Fitting a minibinder to a bacterial hexapeptide transferase

A helical surface rich in aromatic and aliphatic side chains poses a problem of fit: a binder must cover the greasy groups without crowding them, while accommodating the arginines beside them. Here that surface belongs to a bacterial transferase hexapeptide family protein, and the binder has 71 residues in three helices. All structures and effects on binding come from computation, not from experiment.

Target sequence: MNRVYKWYLRMHNSNYAFIRRFIEVMLHIIFSCDIPPEVKIGKNCKFAHNALGVVLHPKTVIGDNCSIGQNVTIDGRAGKTTVPVIGNNVLIGANALILGPVTIGDGAKIGAGAIVVKDVPPHATVIPEASRIIIEKHD

Starting binder: SREWDEVMDEQEAHVRNLEARLKAARLSEEEKAEHRANLRVYIAVYEVGVQLGDPRVREILARFRRLLAGV

The predicted pose of the binder on its target:
């Protein structure tokens, strides 16, 4: 179900700034996401859990056939003027943070919770480190 | 909230502006068709927005419906 994507299309294609802002705030209140109308999102993209917690910088570019998990943040970095560009057929796991001027190559898979601050080659997989488990020894 | 009230004030101002422009304008058939298409989108958006429970949304929805009927 791509209810958020359909609302994004209405927002993105609206000719009047006032209705675009109403849709943006309505998306924020109803779906708890921040998807500005300026974002370029390709065809057949899906937002898991109705984009719950998703935050996209207005200049973000997302290609075709991408899957975006909940609580994903795609944003710039302090001191940089460009923002992430996401290719086609990219999977972005829940809670991933993609920051700064980076390119995510076509077919890349970004693991849940990953923090991405460098380019990711096409078809590469970013795997975040798992939590450490510290077991106290009892004598 | 203060932000939501500001948004609703902006919406009211824009609807009032649109009402004035459509009343005063001599519109071509192409321009009328464009306004009808836009108004249908606004109505669809506001119909969802009614679930927010703010009576101002329902009031503006009714105004968009009246505008569409007149174009």
């Amino acid at each position: 179900m791509n209810r958020v994507y359909k609302w994004y299309l209405r927002m993105h294609n609206s000719n009047y700034a006032f209705i675009r802002r109403f849709i943006e705030v309505m998306l924020h209140i109803i779906f708890s996401c921040d998807i500005p109308p300026e974002v370029k999102i390709g065809k057949n993209c899906k937002f898991a859990h109705n984009a719950l917690g998703v935050v996209l910088h207005p200049k973000t570019v997302i290609g075709d056939n991408c899957s975006i998990g909940q609580n994903v943040t795609i944003d710039g970095r302090a001191g940089k003027t460009t923002v992430p560009v996401i290719g086609n057929n990219v999977l972005i796991g829940a809670n991933a943070l993609i920051l700064g001027p980076v390119t995510i190559g076509d077919g890349a898979k970004i693991g849940a919770g990953a923090i991405v601050v460098k380019d990711v080659p096409p078809h590469a997989t970013v795997i975040p480190e798992a939590s450490r488990i510290i077991i106290e020894k009892h004598d | 909230s203060r932000e939501w009230d500001e948004v609703m004030d902006e919406q009211e101002a824009h609807v009032r502006n649109l009402e004035a422009r459509l009343k005063a304008a001599r519109l071509s058939e192409e321009e009328k068709a464009e306004h009808r298409a836009n108004l249908r989108v606004y109505i669809a958006v506001y119909e969802v927005g009614v679930q927010l429970g703010d009576p101002r949304v329902r009031e503006i929805l009714a105004r968009f419906r009246r505008l569409l009927a007149g174009v």

In the binder's first helix, W4, V7, Q11 and H14 lie along target F18, R21, F22, V25 and I29, and E10 pairs with target R21. The second helix spans the site from target Y16 to I30, and V57 in the third touches target F22. Each step mutates the best design so far, called the template.

Step 1. The predicted affinity conferred by Y42R+Y46F trails that of the template. These second-helix tyrosines together cover target Y16, F18, I19 and F22, and the variant cannot be placed reliably. Either the charge introduced beside hydrophobic groups or the missing hydroxyl at position 46 could be responsible.

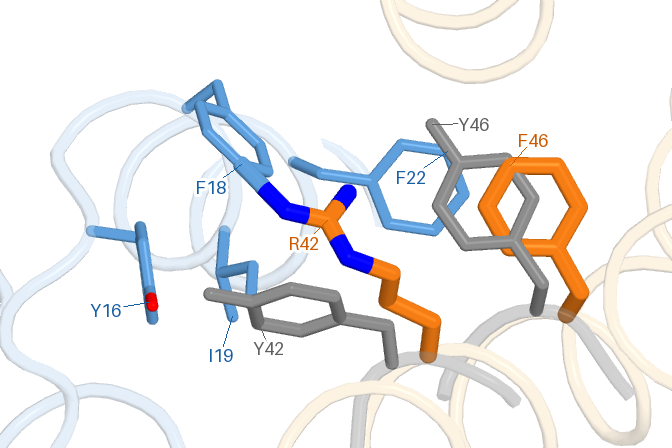
Y42R+Y46F, with old side chains in gray, new ones in orange, and target Y16, F18, I19 and F22 in blue. These views use one predicted model apiece and draw its polar contacts as dashes; the text follows the consensus of the predictions, so the two can differ.

Step 2. Introduced into this binder, Q11V+V57L is a setback for predicted binding. Q11 hydrogen-bonds to the backbone of target F18, and both Q11 and V57 touch target F22. A valine side chain cannot form that bond and leucine adds bulk, but with no dependable model neither can be singled out.

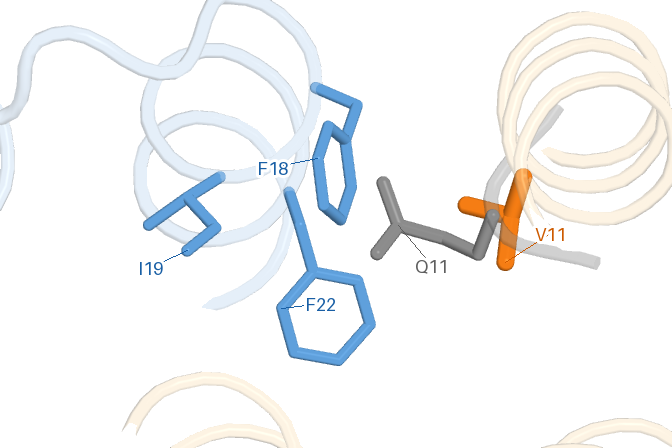
Q11V beside target F18, I19 and F22.

Step 3. The modeled complex suggests that H14N+Q51T leaves binding about unchanged. N14 keeps the histidine's contact with target F18 and adds a hydrogen bond to its backbone, while position 51, in the second helix, only grazes target I30 either way. The pair brings no net gain despite the new bond and is set aside.

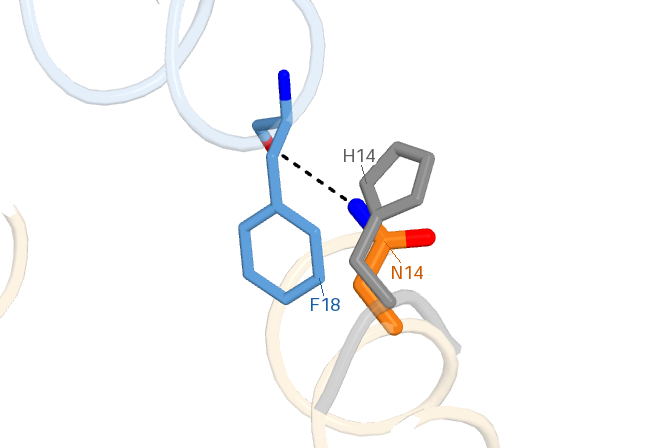
H14N beside target F18.

Step 4. With Q11T+Y42A, computed target engagement is comparable to that of the template, which is retained. T11 gives up the glutamine's hold on target F18 and F22, and A42 loses target Y16 and F18, merely brushing I19. Binder E3 now meets target V25. The lost contacts may be dispensable, or the two mutations may offset each other.

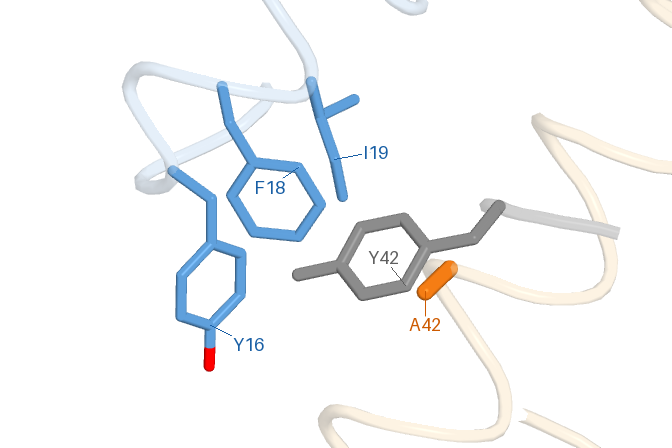
Y42A near target Y16, F18 and I19.

Step 5. As a variant of the template, H14I+G49L is predicted to be a weaker binder. H14 rests on target F18, while G49 in the second helix just reaches target M26. The variant's placement is uncertain. Leucine may need room that glycine does not, although H14I could also contribute.

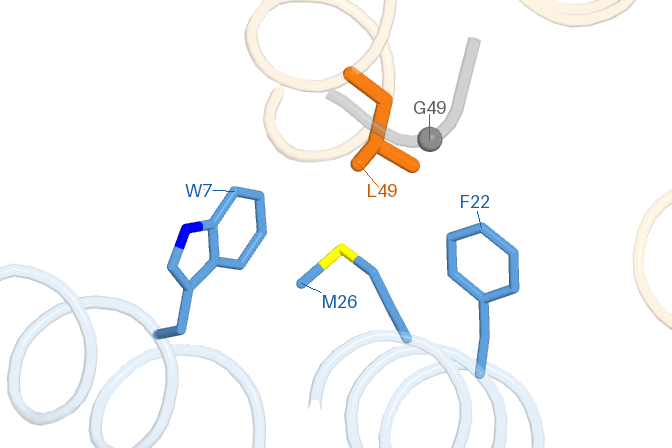
G49L among target W7, F22 and M26.

Step 6. The affinity expected from Y42E+Y46N falls below the template's. Rings that lie against target Y16, F18, I19 and F22 give way to an acid and a small amide, and no convincing complex emerges. Such polar groups are plausibly poor partners for this hydrophobic patch.

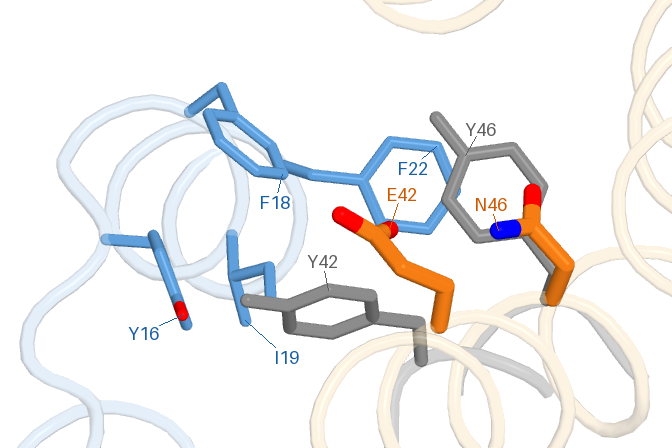
Y42E+Y46N facing target Y16, F18, I19 and F22.

Step 7. Introducing Q11P+V45E sets predicted binding back. V45, in the second helix, nestles among target W7, F22 and I23, where burying a carboxylate should be costly. Proline removes the glutamine's bond to target F18 and may distort the first helix. Either could explain why the variant finds no clear position.

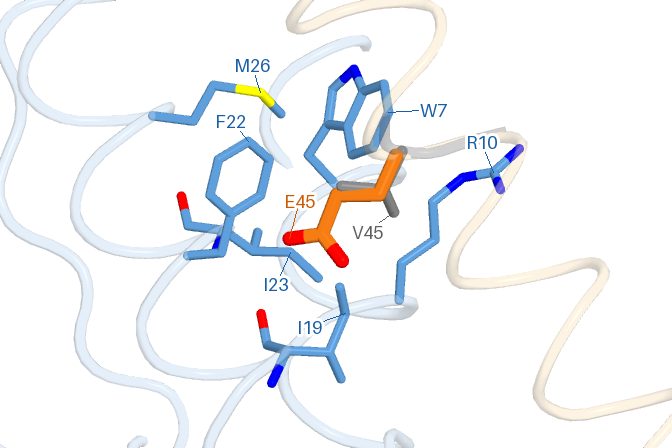
V45E, laid onto the earlier design's pose, with target W7, F22, I23 and their neighbors.

Step 8. Modeling suggests that Q11N tightens binding to the target. The shorter amide still touches target F18, but loses the backbone hydrogen bond and the contact with target F22. These contacts do not explain the gain. The Q11N variant becomes the template.

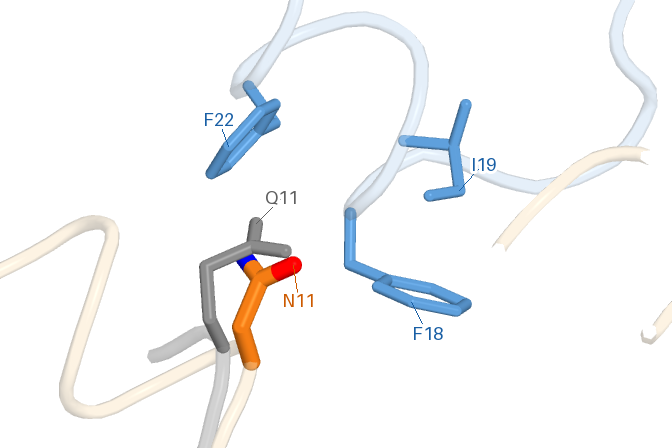
Q11N next to target F18, I19 and F22.

Step 9. The Y46F variant is expected to bind more weakly than the new template. Y46 leans on target F22, and removing only its hydroxyl leaves the complex poorly defined. The hydroxyl thus appears to matter, although no hydrogen bond to the target accounts for it. Losing Y46 may also have contributed in steps 1 and 6.

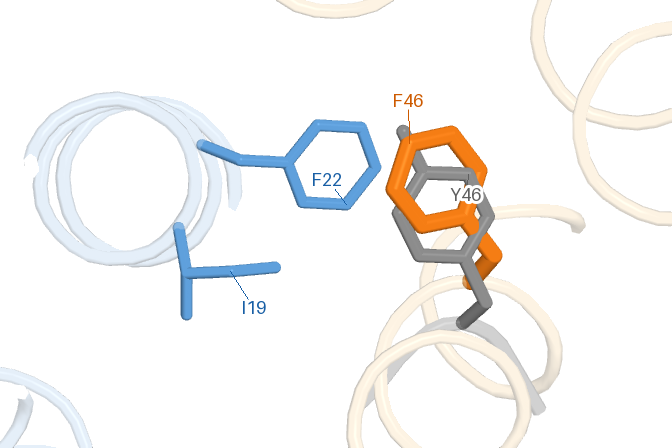
Y46F beside target I19 and F22.

Step 10. The computed affinity with G49F trails the template's. G49 skims target F22 and M26, and with a phenyl ring there the binder has no reliable placement. This single mutation supports the inference from step 5: a glycine with little contact may mark a close approach that leaves no space for bulk.

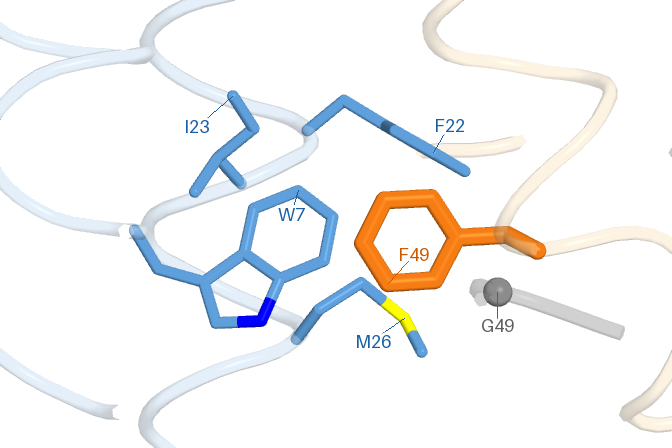
G49F among target W7, F22, I23 and M26.

Step 11. In this binder, E6G is a setback for modeled binding. E6, in the first helix, forms a salt bridge with target R21 in the current template. Glycine removes the charge and also favors helices less, and either effect could underlie the variant's uncertain docking.

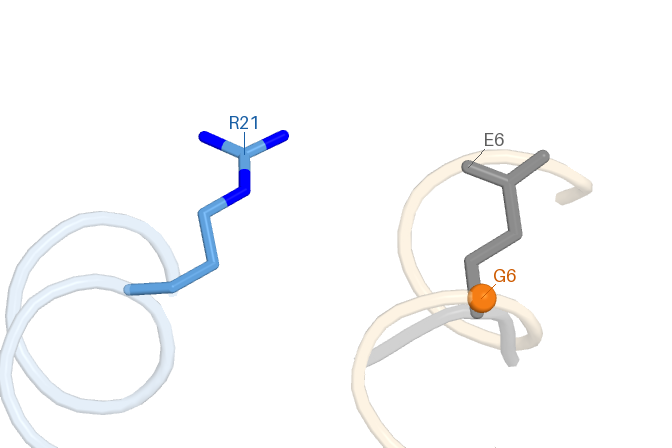
E6G opposite target R21.

Step 12. The calculation suggests that N38L+Q51Y loosens binding. N38, in the second helix, hydrogen-bonds to target Y16, and Q51 now rests against target I30. Leucine cannot keep that bond and tyrosine demands more space, but no trustworthy structure is available to separate these explanations.

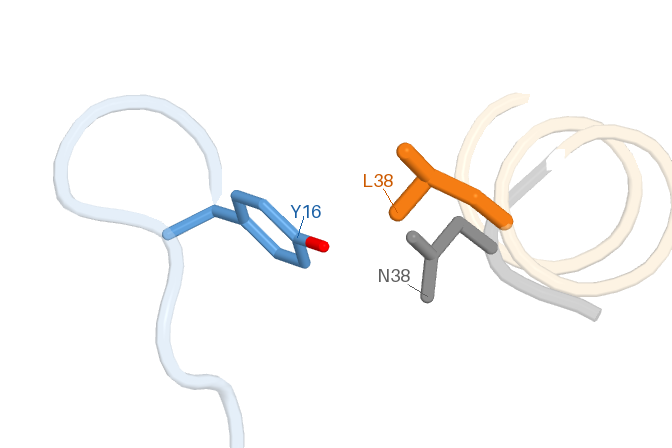
N38L beside target Y16.

Step 13. The E3Q variant is predicted to bind about as well as the template and is not carried forward. Near the start of the first helix, acid and amide both touch target V25, while binder F64 gains contact with target F18. The charge at position 3 seems unimportant in this template.

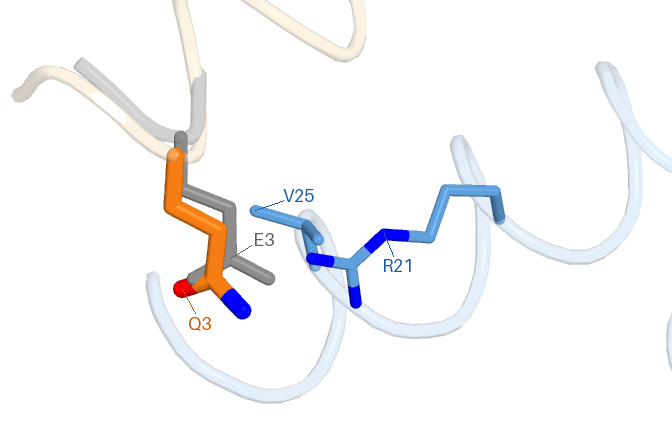
E3Q near target R21 and V25.

Step 14. With H14G+N38D, predicted target engagement improves greatly. G14 hardly reaches target F18, and D38 trades the bond to target Y16 for a faint touch on target N15. Elsewhere, binder N11, V41 and F64 gain contacts with target F22, R10 and I19, respectively, while Y42 leaves target F18, and Q51 and L52 leave target I30. Such scattered changes suggest that the binder settles differently, perhaps helped by the smaller residue at 14, though neither mutation is isolated. Both enter the template.

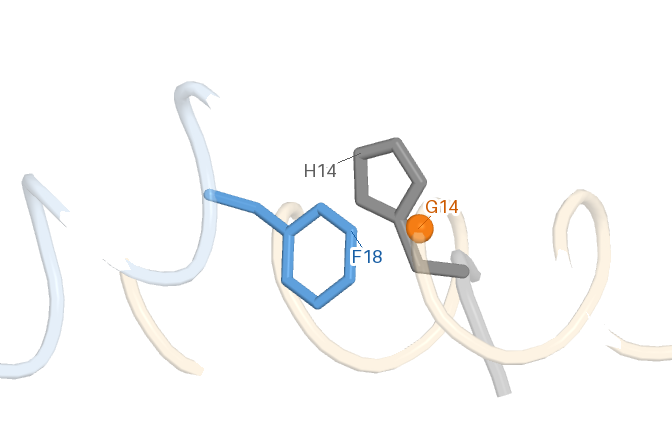
H14G beside target F18.

Step 15. The V48R variant is a weaker binder in the model. V48, in the second helix, sits against target W7. Arginine keeps that contact and adds target M26, but brings its positive charge close to target R3. Repulsion probably outweighs the extra packing.

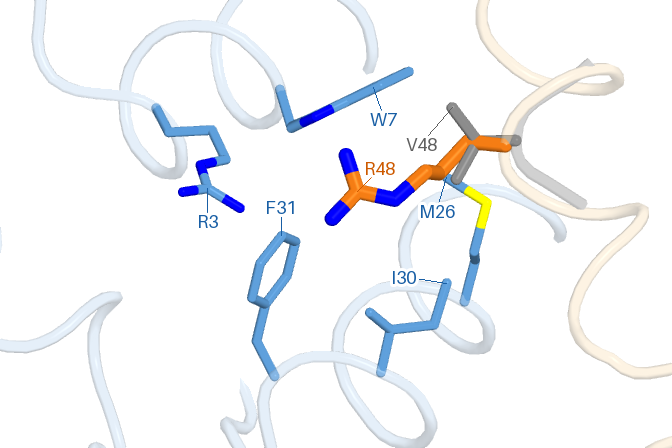
V48R with target R3, W7, M26, I30 and F31.

Step 16. The predicted affinity conferred by E3L+G49I falls far below the template's. E3 now forms a salt bridge with target R21, which leucine cannot make, and isoleucine adds bulk where G49 lightly touches target F22 and M26. No credible bound arrangement results. Crowding would fit steps 5 and 10, and the lost charge may add to it.

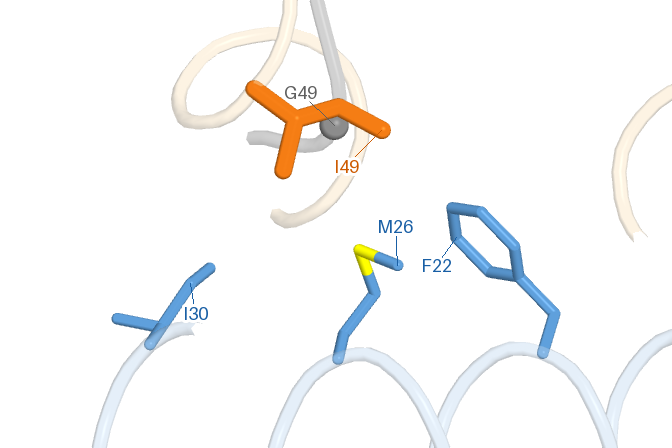
G49I near target F22, M26 and I30.

Step 17. Introduced into the template, R26N+Y42A is a large improvement for predicted binding. Position 26, in a loop, makes no lasting target contact before or after. A42 keeps target I19 but releases target Y16, which now hydrogen-bonds to binder H35, while binder W4 gains target M26 and V7 gains target V25. Removing the ring may allow closer seating, but Y42A brought no gain alongside Q11T in step 4, so context or R26N may matter. Both mutations are kept.

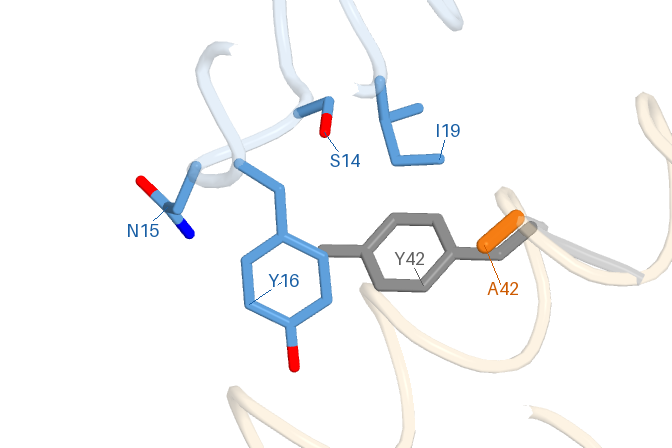
Y42A with target S14, N15, Y16 and I19.

Step 18. The modeled complex suggests that N11W loosens binding sharply. In this template, N11 hydrogen-bonds to the backbone of target F18 and lies against target F18 and F22. Tryptophan retains only the F22 contact. Binder E3 also loses its salt bridge, and W4 loses target F22 and M26, as though the large ring displaces the first helix.

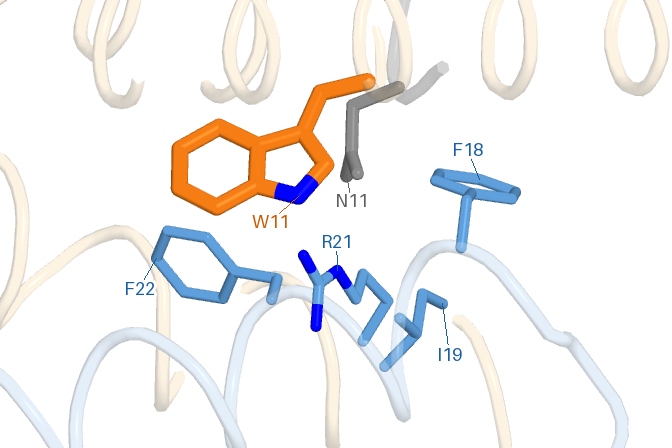
N11W among target F18, I19, R21 and F22.

Step 19. With N11I, computed target engagement is greatly reduced. Isoleucine still touches target F18 and F22 but cannot make the backbone hydrogen bond. Binder V15 gains target F18, yet E3, W4 and V7 lose target R21, M26 and F22, respectively. Hydrophobic contact alone apparently cannot replace the small amide in positioning this helix.

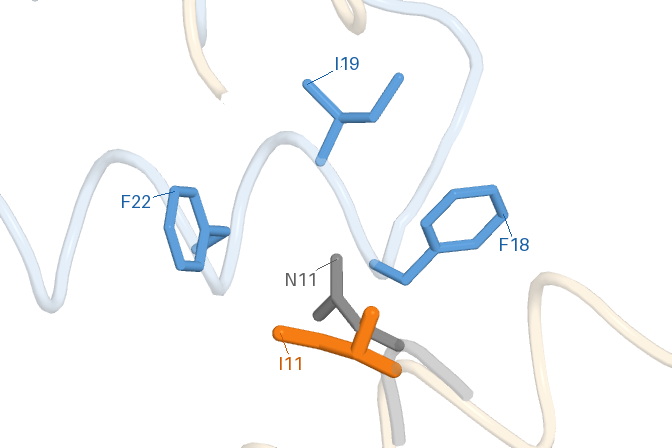
N11I beside target F18, I19 and F22.

The best design overall is the template from step 17, carrying Q11N+H14G+R26N+N38D+Y42A. Its interface is modeled with confidence, and its predicted binding is far better than that of the starting binder.

Final sequence: SREWDEVMDENEAGVRNLEARLKAANLSEEEKAEHRADLRVAIAVYEVGVQLGDPRVREILARFRRLLAGV

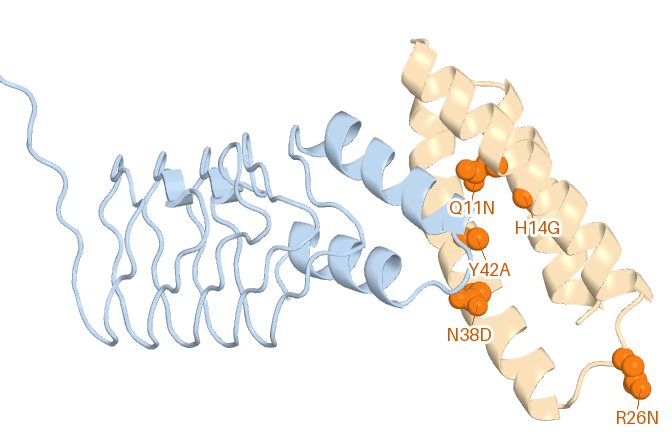
The final complex, with the target in pale blue, the binder in pale orange and side chains that differ from the start as orange spheres.

Against this target, the predictions favor a hydrophobic center. Binder W4, V7, V45 and Y46 surround target F22, V48 meets target W7, L52 covers target M26 and I29, and F64 contacts target F18 and I19. Position 46 does best as tyrosine, and position 11 as a short amide able to reach the backbone of target F18. Polar contacts frame this center: a first-helix acid, finally E3, pairs with target R21, while H35 and D38 hydrogen-bond to target Y16 and N15.

The predictions also favor glycine at 14 together with D38, and alanine at 42 together with N26, although the benefit of each is established only as a pair. They disfavor bulk at G49, large or hydrophobic replacements for N11, glycine in place of E6 and a positive charge at 48 near target R3. An acid at 45, among the target's hydrophobic side chains, is probably best avoided too.